The surface that this nanobody covers on a SET domain-containing protein from Pontiella has three parts: an acidic loop leading into a short strand, a hydrophobic pocket lined with aromatic rings, and a helix near the C-terminus that offers both greasy and acidic side chains.

The target sequence is: MPNMHKLEVRDSRIHGKGVYAIEPIDKGAKIGTYHGHRTEEDDTYVLWVTDEDGVEYGVNGYTNLKFLNHSCEPNAEFDGEELHALRAIDPGDEITFHYGNLFVEWLESEK

The starting nanobody sequence is: EVQLVESGGGLVQAGGSLRLSCAASGSIRHTGLRRWYRQAPGKQRELVASINSRGREYYVDSVKGRFTISRDNAENTLYLQMNSLKPEDTAVYYCWDLSPSINMRGYWGQGTQVTVSS

The two are predicted to dock like this:
């Protein structure tokens, strides 16, 4: 069964662990799906998704994508549960997305 | 279910003191940024005080020296000690939590009324 792209979890230069590309990923390509258990409870690895009816649910991640780090200049973004490349990603690049403006606010408060 | 529940509000004479509490339940973690806001009738909700995960406190000028924010991580409870209360402090007081996560959300309490009579 083909994987969308091969990824690797490594120690990150940003924070803790990070997700890295092992092979090239083209701009716009689906990198992977944020697999997890549906939940109504918040937690560290819960990604909040809005379905087509406008109903929000959480996905409490258990695979490699839970280690994605934040960047203010990310190379990926989520569309629902699916992660897509915003630009070409080279092998060895850390894959990042923007956690949202509240995360930026929280980071500023911790300085 | 995530809940923040404020208590300790009431009627007090000017110059008096009150201690507000905010108990967090559900999956709210004690490591978040915690704040007190207040909203007087006909006014916008305004920040009163903040405390970050490292214990650094911030106060708006109008309450500095009179109010103290604190947290008890073991009980997952946020406090606001309000001394030298003035009629201008009359408002509904709300606690707010922002816990770090991959997809952050802020949580509000339902509020507690503080009324300061002259």
């Amino acid at each position: 069964m083909p994987n969308m792209h091969k990824l690797e979890v490594r120690d990150s230069r940003i924070h803790g662990k990070g997700v890295y590309a092992i092979e090239p990923i083209d701009k716009g390509a689906k990198i992977g799906t944020y697999h997890g258990h549906r939940t109504e409870e918040d937690d560290t690895y819960v990604l909040w998704v809005t379905d087509e009816d406008g109903v929000e649910y959480g996905v409490n991640g258990y695979t490699n994508l839970k280690f994605l780090n934040h960047s203010c200049e990310p190379n990926a973004e989520f569309d629902g549960e699916e992660l897509h490349a915003l630009r070409a990603i080279d092998p060895g690049d850390e894959i990042t997305f923007h956690y949202g403006n509240l995360f930026v606010e929280w980071l500023e408060s911790e300085k | 279910e995530v809940q923040l529940v404020e208590s300790g509000g009431g009627l007090v004479q000017a110059g008096g003191s009150l201690r507000l509490s905010c108990a967090a339940s559900g999956s709210i973690r004690h490591t978040g940024l915690r704040r007190w806001y207040r909203q007087a009738p006909g006014k916008q909700r305004e920040l009163v005080a903040s405390i970050n995960s490292r214990g650094r406190e911030y106060y708006v000028d109008s309450v500095k020296g009179r109010f103290t924010i604190s947290r008890d991580n073991a009980e997952n409870t946020l406090y606001l000690q309000m001394n030298s209360l003035k009629p201008e402090d009359t408002a509904v007081y709300y606690c707010w939590d922002l816990s770090p996560s991959i997809n952050m959300r802020g949580y509000w309490g339902q509020g507690t009324q503080v009324t300061v009579s002259s």

Residues are numbered sequentially along each chain, without an antibody numbering scheme. All structures and binding outcomes here are computational estimates, and none has been measured.

At the start, the binder's CDR3 places I102 in the pocket, among the target's Y34, Y45, F97 and Y99, and lays L98, P100 and M104 against the helix. CDR2 holds the target's last residues, S109 to K111, while CDR1 reaches both the helix and the acidic loop. Each design mutates the parent sequence, meaning the best binder so far, and replaces it only if predicted to bind better.

What happens when S27->G, N103->Y and R105->N are made together? Computed binding goes down sharply. In the parent sequence, S27 and N103 hydrogen-bond to the target's backbone at D42 and W48, and R105 forms a salt bridge with its E56. The mutant cannot be placed reliably, so the loss of these polar links is only a plausible cause.

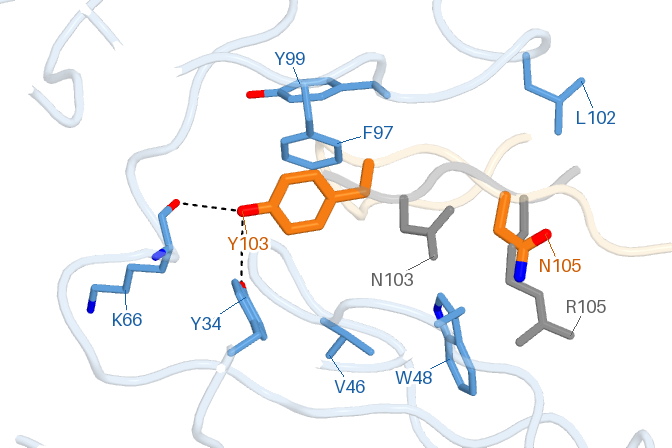
N103->Y and R105->N near target W48, F97 and Y99, with old side chains in gray, new ones in orange and target residues in blue. Here and below, any dashes link polar atoms that lie close in one sampled model; the discussion ignores those that don't recur across predictions.

How does Y107->K fare alone? It is predicted to bind worse. The tyrosine rests against target D42 and hydrogen-bonds to it. Lysine might seem a natural partner for aspartate, but no dependable complex emerges, suggesting that opposite charge does not make up for the ring.

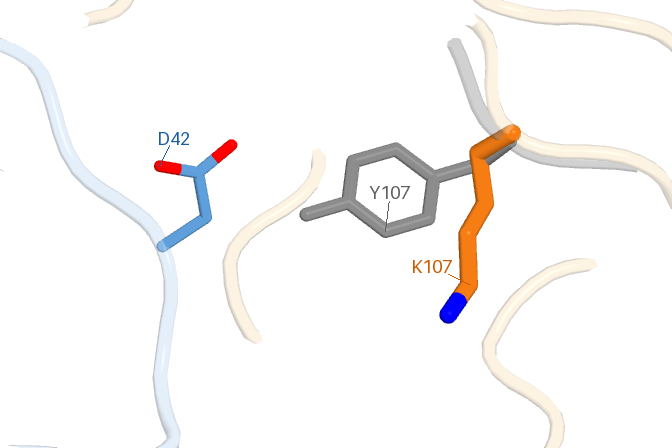
Y107->K beside target D42, with the variant laid onto the earlier design's pose.

What about S27->T, R56->T and L98->Q? Computed binding goes down, and the nanobody sits differently. Hydrogen bonds to the target's backbone at D42 and K111 disappear. Where leucine lay against target L102 and W106, glutamine only grazes F78. A polar amide probably suits that greasy helix face poorly, though any of these mutations could contribute.

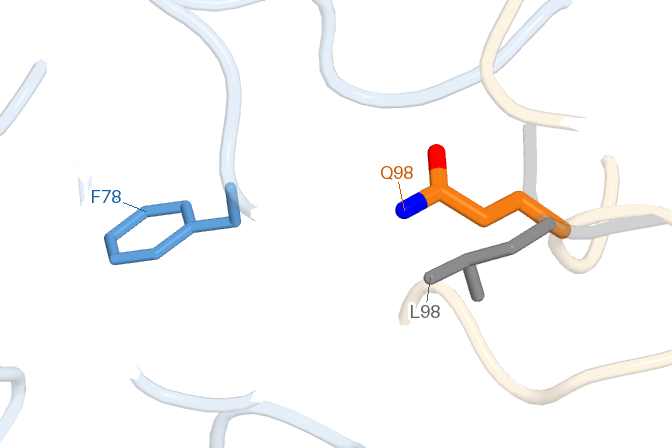
L98->Q near target F78, with the old binder laid onto the new pose.

What does M104->V do? This design is predicted to bind better and becomes the parent sequence. Valine keeps methionine's contacts with target L102 and F103 but gives up W106. Nearby, the binder's L98 gains target E105 and its P100 gains F103, although its N52 stops leaning on E110. The shorter, branched side chain may let CDR3 settle more closely against the helix.

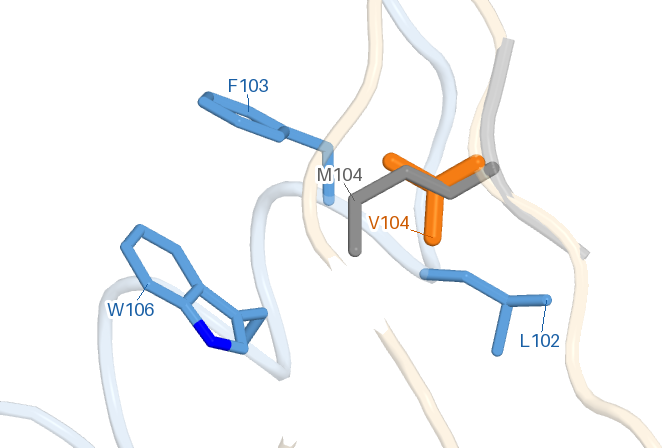
M104->V with target L102, F103 and W106.

With V104 in place, what comes of G32->L, R54->K and G106->E? The design is predicted to bind worse. L32 gains packing and a backbone hydrogen bond with target W106, K54 trades a hydrogen bond to the backbone of target E110 for a salt bridge, and E106 meets target L102. Losses elsewhere may outweigh these gains: the binder's S53 loses its backbone bond to E110, and the newly gained L98 and P100 contacts vanish.

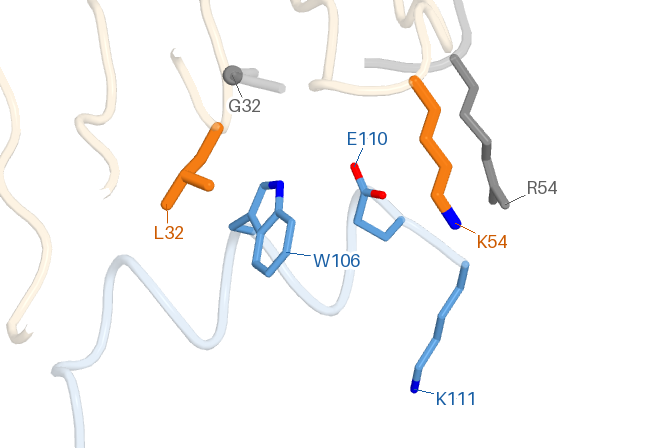
G32->L and R54->K with target W106, E110 and K111.

Where do L33->N, L98->H and I102->N lead? Computed binding falls steeply. The original hydrophobic side chains touch target S109, the helix face and the aromatic pocket, respectively. No trustworthy arrangement is found for their polar replacements, perhaps because burying polar groups without hydrogen-bond partners is costly.

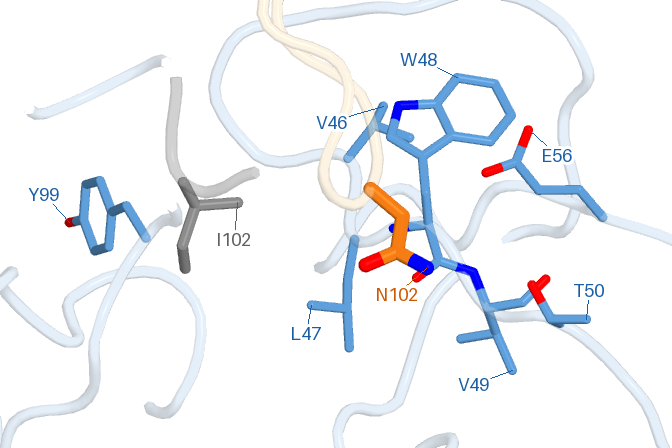
I102->N near target V46, L47, W48 and Y99, with the variant laid onto the earlier design's pose.

And if the only mutation is I102->M? Computed binding goes down. Methionine still touches target Y34, Y45, K66 and F97, but it loses Y99 and the backbone-to-backbone hydrogen bond with T44. In this parent sequence, the stiffer isoleucine may hold the loop in position better.

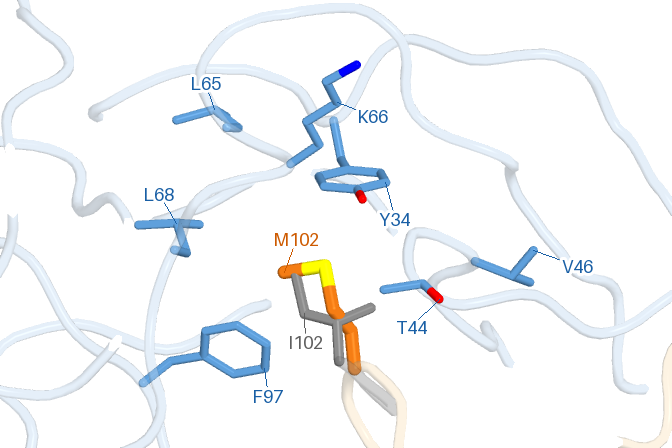
I102->M among target Y34, T44, K66 and F97.

How does the interface respond to L33->V? The design is predicted to bind worse. Leucine lies against target S109, whereas valine lies against W106, and the binder's N52 regains contact with target E110. This small exchange of contacts does not clearly explain the decline.

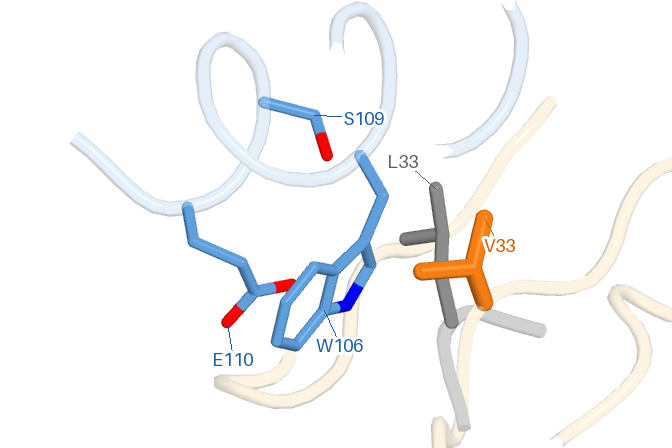
L33->V with target W106, S109 and E110.

What follows from L33->T, N52->R and S53->R? Predicted binding is much worse. In the parent sequence, L33 and N52 engage target S109, and S53 hydrogen-bonds to target E110 through both backbone and side chain. The mutant has no reliable placement. Arginines complement a glutamate's charge, but may be too long for this close-fitting spot.

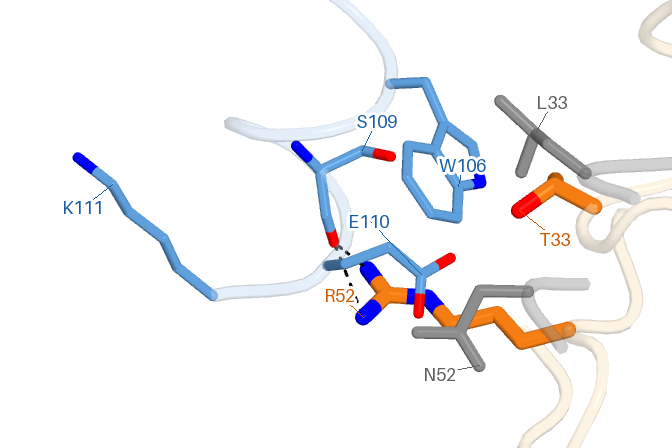
N52->R and L33->T near target W106, S109, E110 and K111.

What is the effect of L33->S, R54->F and R105->W? Computed binding drops a long way. The replaced residues supply packing at target S109, a hydrogen bond to the backbone of E110 and the salt bridge with E56. The new contacts are uncertain, but removing two positive charges plausibly hurts against so acidic a surface.

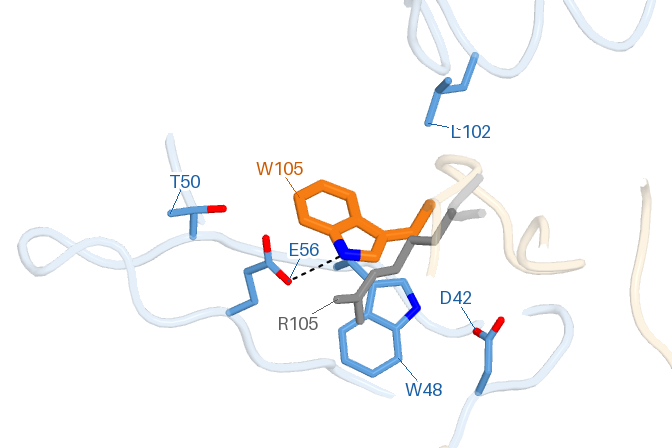
R105->W near target D42, W48 and E56.

How do L33->S, I102->F and G106->N fare? They are predicted to bind far worse. Phenylalanine stays in the pocket, adding target L47 and L68 while losing Y99, and N106 reaches target L102. Serine, however, only brushes the helix, and the binder's S27 loses its bond to target D42. Touching more of the pocket evidently does not guarantee better computed binding.

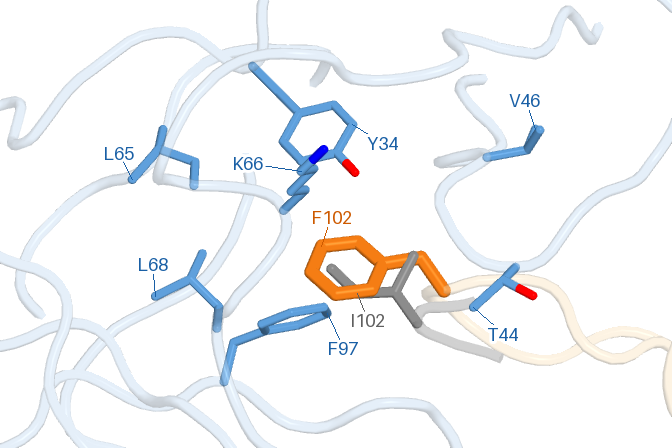
I102->F among target Y34, K66, L68 and F97.

What if the mutations are S53->G, L98->I and R105->I? Computed binding goes down. Glycine keeps the backbone bond to target E110 but has no hydroxyl to offer it. I98 loses target E105, and I105 stays against target W48 without the salt bridge to E56. A new backbone bond from the binder's V104 to target Y99 apparently does not compensate.

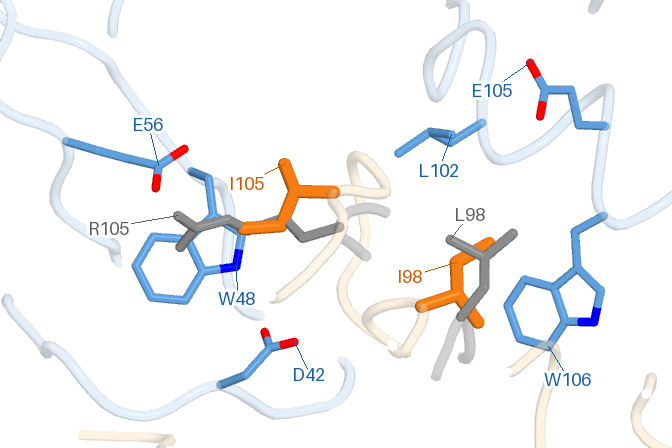
R105->I and L98->I with target W48, E56, L102 and W106.

What about N52->D, S101->A and I102->W? The design is predicted to bind much worse, and its position on the target is unresolved. Before mutation, N52 bonds to the backbone of target S109, S101 touches target T44 and I102 occupies the pocket. Tryptophan may be too bulky there, and aspartate may repel target E110.

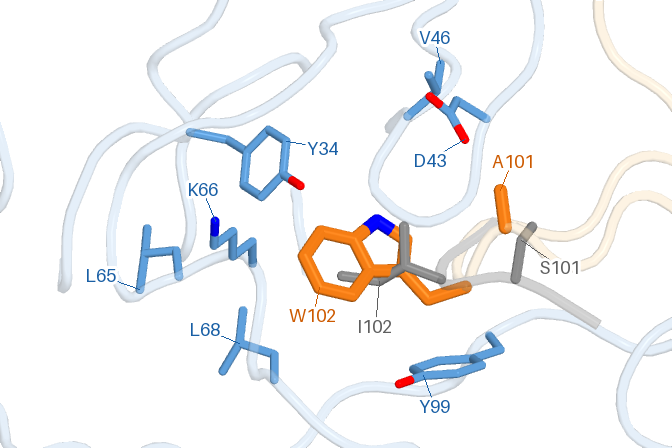
I102->W and S101->A near target Y34, D43, K66 and Y99.

What does G32->L do by itself? Computed binding goes down. Glycine hardly reaches target W106, while leucine rests on it and adds a backbone hydrogen bond. Yet despite some gains elsewhere, the binder's L33 loses target S109, its S53 loses the backbone bond to E110, and its L98 loses E105. The added bulk seems to unsettle its neighbours.

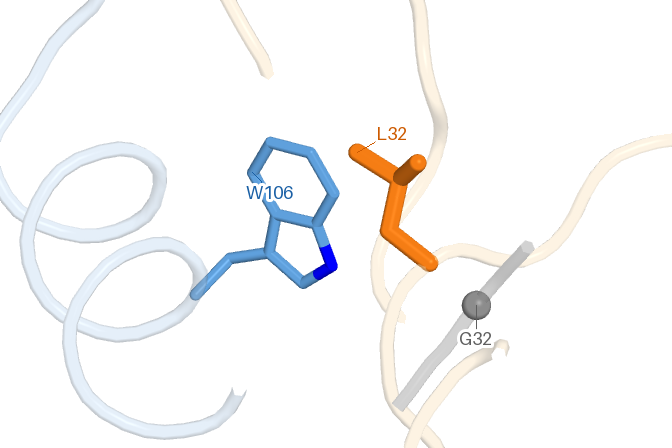
G32->L beside target W106.

How do R29->N, R54->Y and Y107->F turn out? Predicted binding is far worse. Position 29 loses a faint contact with target T44. Y54 lies against target E110 and F107 against target D42 and W48, but neither keeps its predecessor's hydrogen bond. The binder's P100 also leaves the helix. Packing may be a poor substitute for hydrogen bonds at these acidic sites.

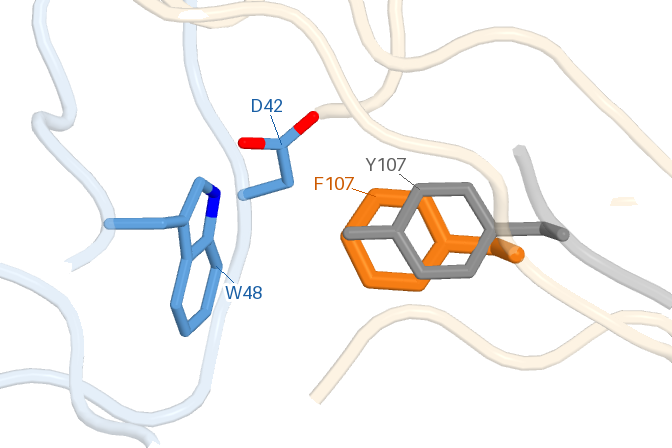
Y107->F with target D42 and W48.

What happens when G32->L comes with S53->T and P100->K? Computed binding goes up sharply, and all three enter the parent sequence. L32 now lies against both F103 and W106 of the target. T53 keeps serine's bonds to target E110 and adds one to W106, while K100 exchanges proline's contact with target W106 for Y99, retaining F103. The binder's R29 also gains a backbone bond to target D42 as its S27 lets go. Since L32 alone lowers computed binding, one or both companions probably help accommodate it or bring gains of their own.

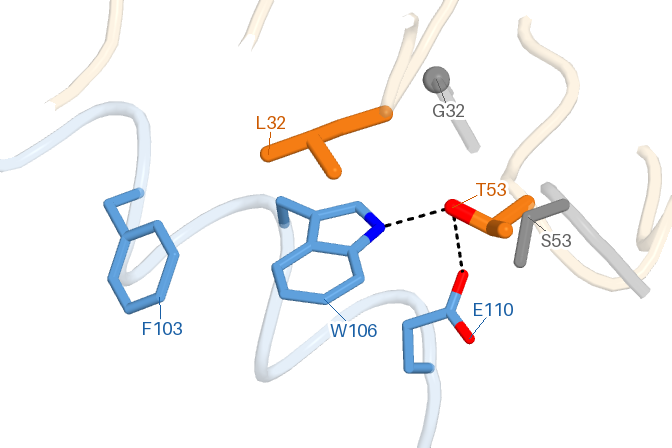
S53->T and G32->L with target F103, W106 and E110.

On this parent sequence, what do S27->Y, R29->H and L33->K do? The design is predicted to bind much worse. Y27 gains a hydrogen bond to target E41, and K33 gains one to S109. Histidine, though, gives up R29's salt bridge with target D43 and its backbone bond to D42, and the binder's L32 slips off target F103. Losing that hold on the acidic loop is a likely contributor.

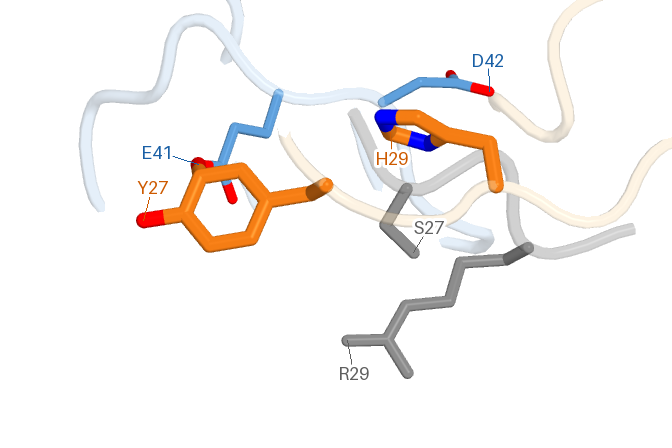
R29->H and S27->Y with target E41 and D42, the old binder laid onto the new pose.

Where do R56->L, S99->L and N103->T take the design? Computed binding goes down a great deal. Each mutation removes a hydrogen bond to the target: to the K111 backbone, to D42 and to the W48 backbone, respectively. Threonine still touches target F97 and Y99, but the leucines make only glancing contact and seem to offer little in return.

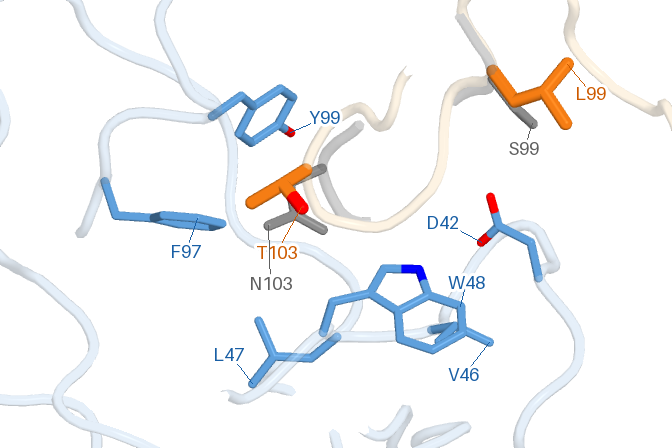
N103->T and S99->L with target D42, W48, F97 and Y99.

What comes of combining R54->K, I102->M and G106->E? The design is predicted to bind better and becomes the parent sequence. K54 keeps the hydrogen bond to the backbone of target E110 but loses the salt bridge, and E106 gains contact with target L102. Methionine retains isoleucine's pocket contacts and its backbone bond to target V46, adding L68 and a backbone bond to T44. Each mutation appeared earlier in a design with lower computed binding, so the surrounding sequence seems to matter, and none can take sole credit.

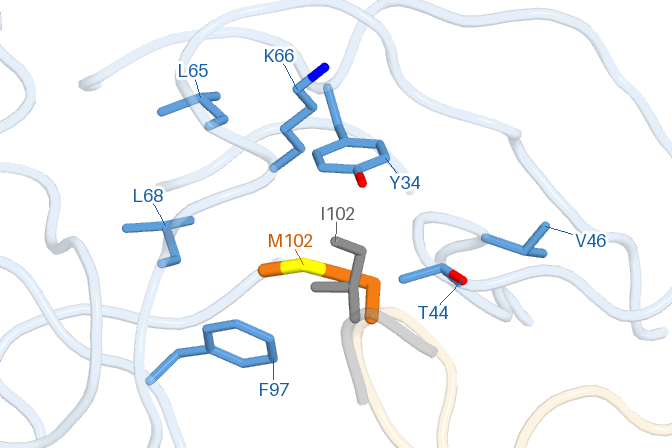
I102->M among target Y34, T44, V46, L68 and F97.

This last design is the best overall and is predicted to bind far better than the starting nanobody. It carries G32->L, S53->T, R54->K, P100->K, I102->M, M104->V and G106->E.

Its sequence is: EVQLVESGGGLVQAGGSLRLSCAASGSIRHTLLRRWYRQAPGKQRELVASINTKGREYYVDSVKGRFTISRDNAENTLYLQMNSLKPEDTAVYYCWDLSKSMNVREYWGQGTQVTVSS

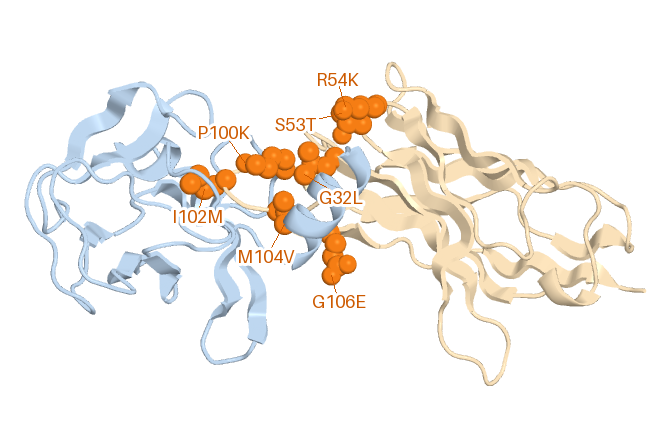
The whole final complex, with the target in pale blue, the binder in pale orange and side chains that differ from the start as orange spheres.

What, then, does this target want from a binder? In the pocket, the predictions favor a hydrophobic, non-aromatic side chain at binder position 102, isoleucine or methionine depending on the rest of the sequence, with its backbone bonded to the target's. Along the helix, they favor valine at binder position 104 and leucines at 33 and 98, with L32 favored only in the company of T53 and K100.

Around that core, the predictions favor polar partners: the binder's compact N52 and T53 and basic residues at 54 and 56 for the target's C-terminus, its R29, S99 and Y107 for the acidic loop, its N103 for the backbone of target W48, and its R105 for target E56.

They disfavor shortening the binder's L33 to valine or swapping its Y107 for lysine. With less certainty, because these mutations come in groups, they also disfavor polar residues at binder positions 98 and 102, aromatic rings at 54 and 102, charges at 52 and 53, and giving up established hydrogen bonds or salt bridges for hydrophobic bulk.